User: The target is a CDI immunity protein domain-containing protein from Pseudomonadota.

Target sequence: MNEYLFENINYENDDEWVLKDFFNSLHLQGKLLYGVDNIIKRCGFVINETYCHYPDLQDIDPEFHFEGIMFGVWEGEKIVPEAIGFKYTKLACEKYLKLHPEDSNKVNEFLEKILS

Starting nanobody, numbered sequentially rather than by an antibody scheme: EVQLVESGGGLVQPGGSLRLSCAASGFNFRYNRMSWVRQAPGKGLEWVATILADASNKYYVDSVKGRFTISRDNAKKSLYLQMNSLRAEDTAVYYCARTMPGLIDGRIRSVIAHRGQGTLVTVSS

Predicted starting complex, target first:
Amino acid sequence: MNEYLFENINYENDDEWVLKDFFNSLHLQGKLLYGVDNIIKRCGFVINETYCHYPDLQDIDPEFHFEGIMFGVWEGEKIVPEAIGFKYTKLACEKYLKLHPEDSNKVNEFLEKILS
Amino acid sequence: EVQLVESGGGLVQPGGSLRLSCAASGFNFRYNRMSWVRQAPGKGLEWVATILADASNKYYVDSVKGRFTISRDNAKKSLYLQMNSLRAEDTAVYYCARTMPGLIDGRIRSVIAHRGQGTLVTVSS
Repeated sequence: MNEYLFENINYENDDEWVLKDFFNSLHLQGKLLYGVDNIIKRCGFVINETYCHYPDLQDIDPEFHFEGIMFGVWEGEKIVPEAIGFKYTKLACEKYLKLHPEDSNKVNEFLEKILS
Repeated sequence: EVQLVESGGGLVQPGGSLRLSCAASGFNFRYNRMSWVRQAPGKGLEWVATILADASNKYYVDSVKGRFTISRDNAKKSLYLQMNSLRAEDTAVYYCARTMPGLIDGRIRSVIAHRGQGTLVTVSS
């Protein structure tokens, strides 16, 4: 059975491969629902080498003085607009639901918060 | 295999300049932030500068602002540190590093994923 949410990633030509690998990594680690919850709450987090950060202009570390949402995996990181970040969060939830229908109540709760 | 090889260190008088270079291989350089860190004799590591994969995002420790400039060439997989107006307190081994966020004691902190062997910069009359 396929354990990946996003398949057939073209690492040479896909400008969003970091986001796809980010959600695949969370899923493989059993942390997709935890990660989605934190993204919706705009809370940064790190799970091993997989991370998501929001800007914090009041942090003394200037590396948090950026615009957008930062996504990262061991192999790379990328800052994207919030709209792109939530687009992929929604897609990850939809793919997760197909693989894990037993979690439908929780996933549908998240999808309603993302959309609206 | 990740390799980071620094060069350009040496002996220089106060007020002088040096340019450090770092050749990188074994990872996807253009999708990774890069940093310079340094270690003065008898001291711990001090973060100096970071450049994000988007080369327009650059950050410096206050003690080097206006004197040091970090840059990168993604095509050559190279990282640079231009050091001007050097002072005795800049004497240190300078390391090229691939850094990433990590969680230490419940706080997100920058951690070193890979580091080179370093290049010595000595600022002395």

Advisor: Every structure and outcome here is a computed prediction, with no experiment to confirm it.

User: Summarise the binding consequence of the binder mutation R107→I.

Advisor: Greatly enhanced binding is predicted, and this candidate becomes the incumbent. Neither side chain at this CDR3 position keeps a steady contact with the target, but the neighbours gain some. Binder I108 now lies against target G44 and F45, and binder R109 forms a salt bridge with target D59, although some packing is lost at target V18, H53 and E77. The benefit is probably indirect, through how the loop settles.

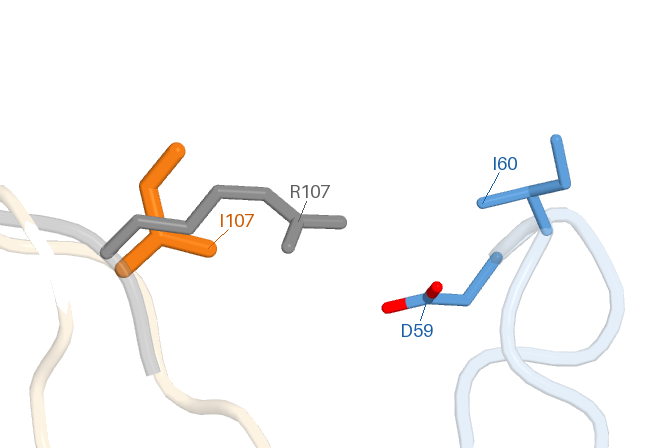
R107→I near target D59 and I60, with the old side chain gray, the new one orange and target residues blue. The close-ups each come from a single predicted structure, whose polar contacts are dashed; the discussion ignores those that don't recur across predictions.

User: Tell me plainly whether R109→K helps or harms binding.

Advisor: It harms predicted binding, so the incumbent stays. Lysine keeps the positive charge in CDR3 but loses the salt bridge to target D59, and binder T50 loses its hydrogen bond to target E63. Arginine's longer reach and broader charged group may be what D59 requires.

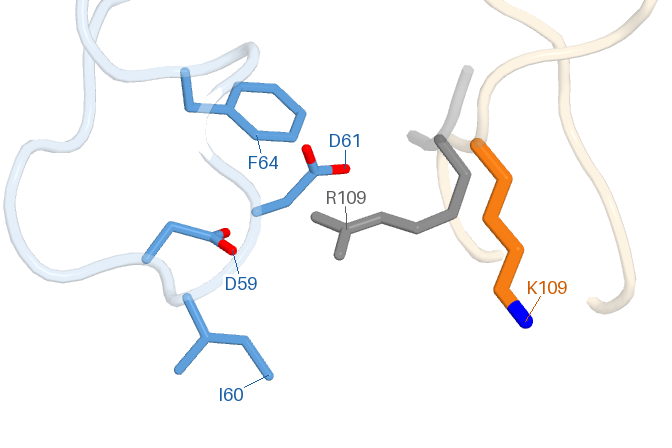
R109→K beside target D59, I60, D61 and F64.

User: What happens to affinity when N28→Y is introduced?

Advisor: Predicted affinity holds about steady, and the mutation is not kept. In CDR1, asparagine only grazes target W17 and E75, whereas tyrosine rests against both. The added contact brings no evident advantage.

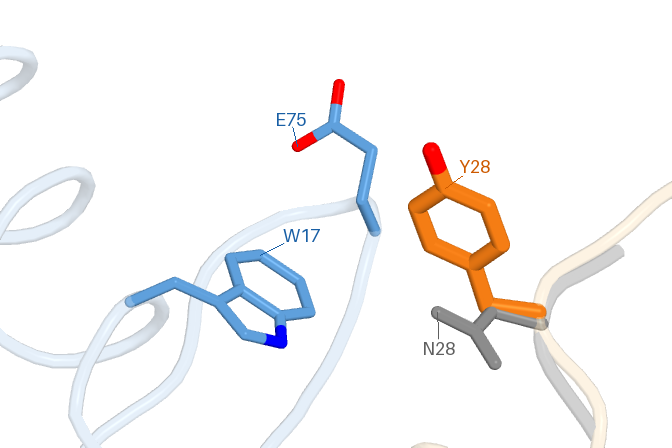
N28→Y with target W17 and E75.

User: Does the T50→R candidate hold onto the target as well as the incumbent?

Advisor: No, it is predicted to hold on far less well. This CDR2 threonine fits against target E63 and hydrogen-bonds to it. Arginine makes a salt bridge instead, but binder W47 loses target P62, and binder I108 loses target G44 and F45. The charge suits the site, so the extra bulk may be disturbing the wider fit.

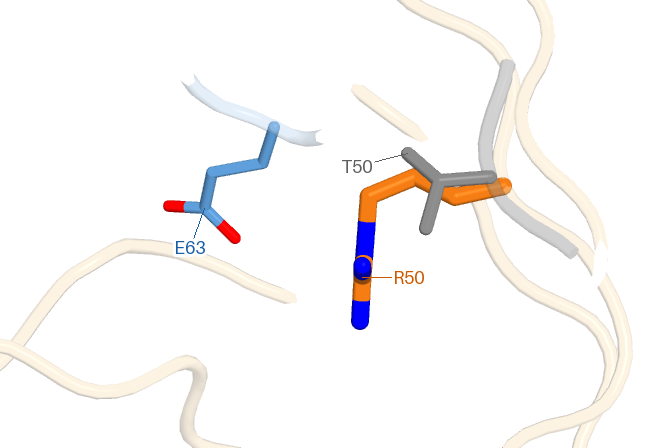
T50→R next to target E63.

User: Sum up what M100→F means for binding.

Advisor: Sharply reduced binding is expected. In CDR3, methionine touches target E49, Y51 and W74, while phenylalanine misses Y51. Binder W47 and I108 also lose the same contacts as in the previous candidate. A rigid ring probably cannot follow this surface as a flexible chain does.

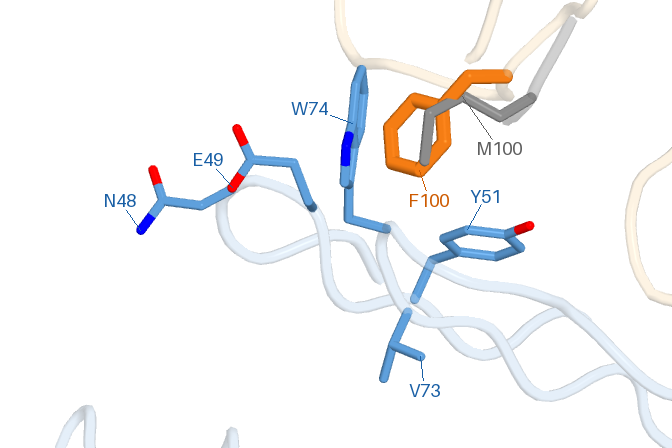
M100→F among target E49, Y51 and W74.

User: Does G102→S help or harm?

Advisor: It harms modelled binding badly. Both residues only brush target V46, so the direct contacts explain little, but binder I108 again parts from target G44 and F45. CDR3 may need glycine's small size or backbone freedom here.

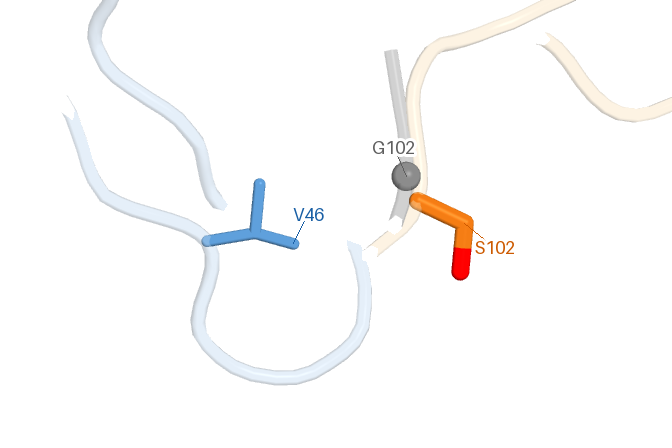
G102→S near target V46.

User: How does affinity respond to N32→S?

Advisor: Computed affinity is about level, and the incumbent stands. The CDR1 asparagine hydrogen-bonds to the backbone of target E75, whereas serine makes no lasting contact. That bond seems dispensable, or is perhaps offset as binder Y31 regains target V18.

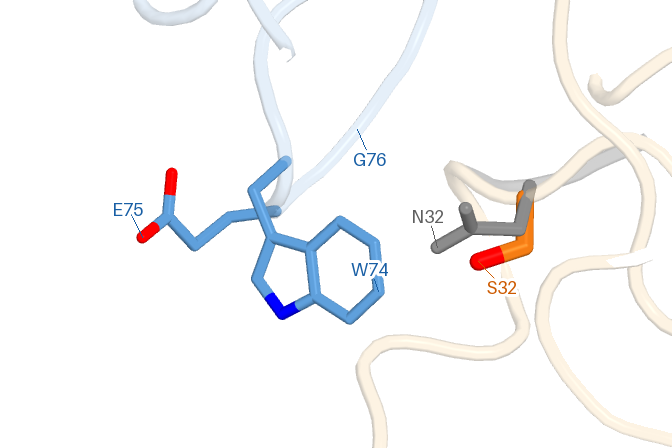
N32→S alongside target W74, E75 and G76.

User: With M100→R, does the binder still hold on as well?

Advisor: Yes, about as well in the prediction, though methionine is retained. Arginine preserves the contacts with target E49, Y51 and W74 and adds a hydrogen bond to the E49 backbone. Taken with the phenylalanine result, this suggests that a long, flexible side chain matters more here than whether it is charged.

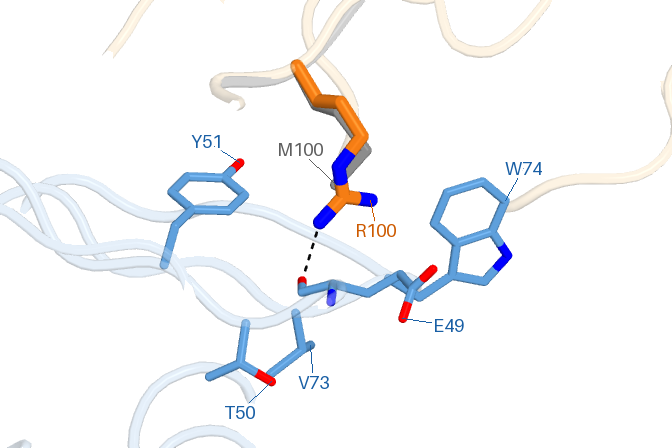
M100→R among target E49, Y51 and W74.

User: Summarise the effect of P101→L on binding.

Advisor: Enhanced binding is predicted, making this the new incumbent, with R107→I carried along. In CDR3, proline contacts only target Y51, while leucine also reaches target H53, F64 and M70. Binder Y31 gains target V18, and binder I108 gives up target F64. Leucine plausibly fills this largely aromatic, nonpolar patch more completely.

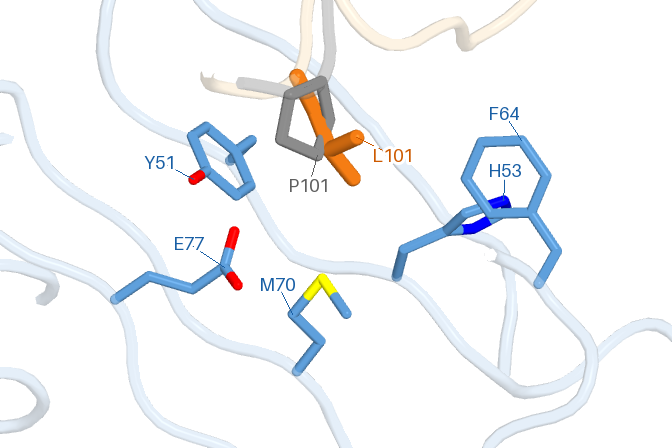
P101→L with target Y51, H53, F64 and M70.

User: Plainly, is I108→L a help or a harm?

Advisor: A large harm to predicted binding. This CDR3 isoleucine spans target G44, F45, V46 and H53, but leucine keeps only H53. Binder L101 also loses target F64, and binder W47 and T50 each lose an interaction with target E63. Since the two side chains are equal in size and both hydrophobic, the position of the branch probably matters.

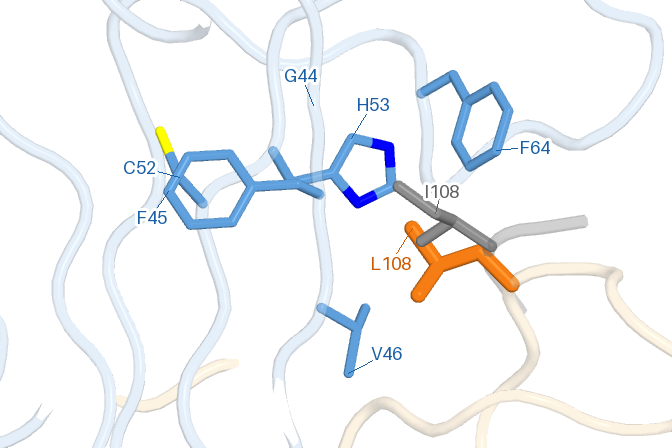
I108→L with target G44, F45, V46 and H53.

User: What happens to affinity with A53→G?

Advisor: It is expected to stay much the same, and the mutation is not adopted. The CDR2 alanine hardly reaches target E77, and glycine has no stable contact, so the methyl group appears to contribute little.

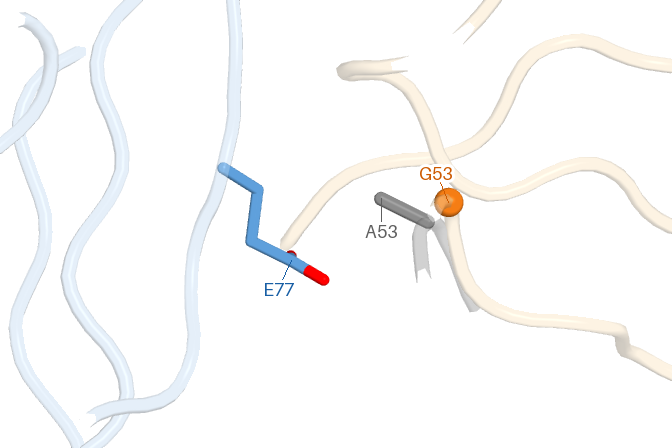
A53→G near target E77.

User: Does the Y31→F candidate grip the target as well as the incumbent?

Advisor: Yes, its modelled grip is about equal, and the incumbent is unchanged. Phenylalanine loses target V18 but keeps this CDR1 position against target W17, along with the backbone-to-backbone hydrogen bond to target E77. The tyrosine hydroxyl looks unnecessary.

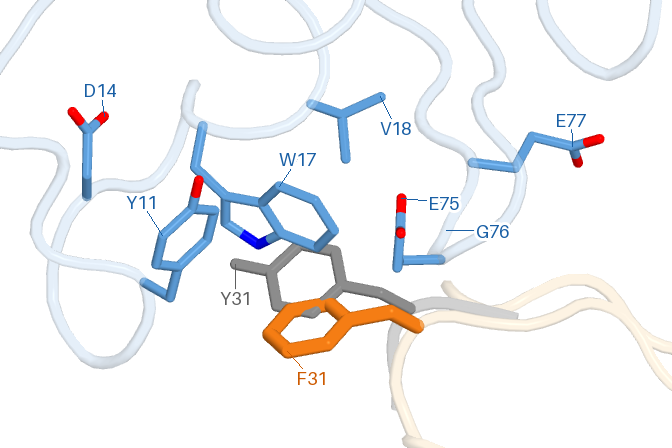
Y31→F beside target W17, V18 and E77.

User: What is the binding consequence of G102→V?

Advisor: Greatly reduced binding is predicted. Glycine sits at the edge of contact with target V46, and with valine the binder cannot be placed reliably, leaving no new contacts to interpret. As with serine, the loop may be unable to accommodate a side chain here.

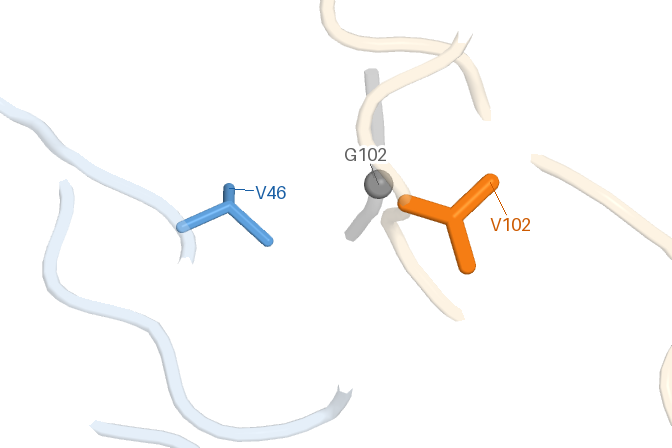
G102→V shown with target V46.

User: Tell me whether R98→V helps or harms.

Advisor: It harms computed binding. At the base of CDR3, arginine donates a hydrogen bond to the backbone of target W74. Short, nonpolar valine cannot replace it and makes no steady contact, while binder Y31 slips off target V18. The missing bond is a likely cause.

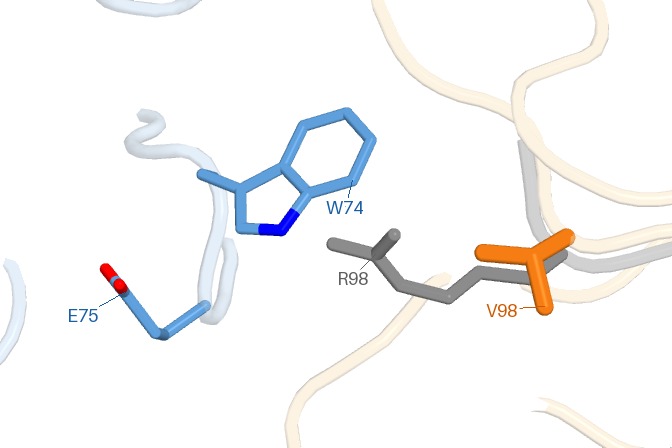
R98→V near target W74 and E75.

User: Where does affinity go when R33→T is introduced?

Advisor: Predicted affinity falls steeply. This CDR1 arginine forms salt bridges with both E63 and E77 of the target. Threonine offers only a hydrogen bond to E77, and binder W47 loses its hydrogen bond to target E63. These acidic residues seem to need a positive charge between them.

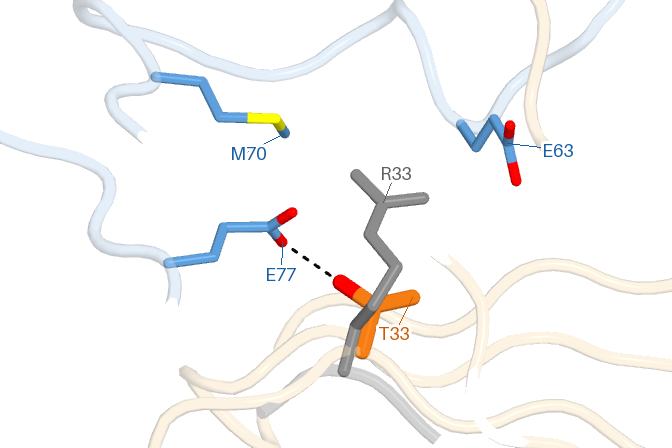
R33→T with target E63, M70 and E77.

User: Does the binder hold on as well with I108→N?

Advisor: No, it is expected to hold on far more weakly. Asparagine hydrogen-bonds to target H53 and touches target F64, but abandons target G44, F45 and V46. The links from binder R109 to target D59 and from binder W47 to target E63 also lose their salt bridge and hydrogen bond, respectively. As with leucine, leaving the surface that isoleucine covers appears costly, and a new polar bond does not compensate.

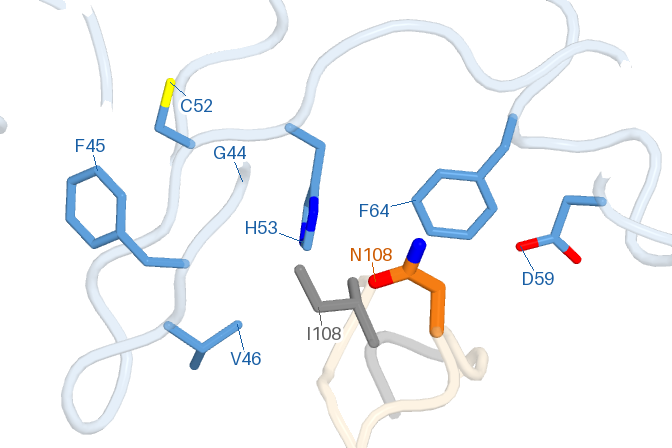
I108→N with target G44, F45, V46, H53 and F64.

User: Which design comes out best overall?

Advisor: The candidate carrying R107→I and P101→L, which is predicted to bind far better than the starting nanobody and has a confidently modelled interface.

Its sequence: EVQLVESGGGLVQPGGSLRLSCAASGFNFRYNRMSWVRQAPGKGLEWVATILADASNKYYVDSVKGRFTISRDNAKKSLYLQMNSLRAEDTAVYYCARTMLGLIDGIIRSVIAHRGQGTLVTVSS

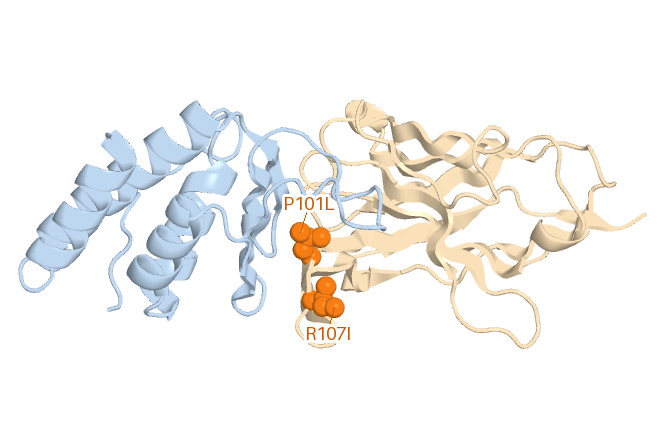
The whole final complex, with the target pale blue, the binder pale orange and the side chains from R107→I and P101→L as orange spheres.

User: What does this target want from a binder?

Advisor: The predictions favor a closely fitted, hydrophobic CDR3 over the target's strands. That means isoleucine at binder 108 against target G44, F45, V46 and H53, leucine at binder 101 against target Y51, H53, F64 and M70, and a long, flexible chain such as methionine or arginine at binder 100. Glycine at binder 102 and isoleucine at 107 seem to support that fit indirectly.

Around it, they favor arginines: binder R33 between target E63 and E77, binder R109 at target D59, and binder R98 at the backbone of target W74. Either tyrosine or phenylalanine serves at binder 31, and binder positions 28, 32 and 53 tolerate the mutations tried without improving.

In the binder, they disfavor replacing G102, putting bulky arginine at 50 or a rigid ring at 100, and giving up those contacting arginines. Even conservative mutations such as I108→L and R109→K lower predicted binding, and a new salt bridge or hydrogen bond appears a poor trade when it costs the packing around binder I108.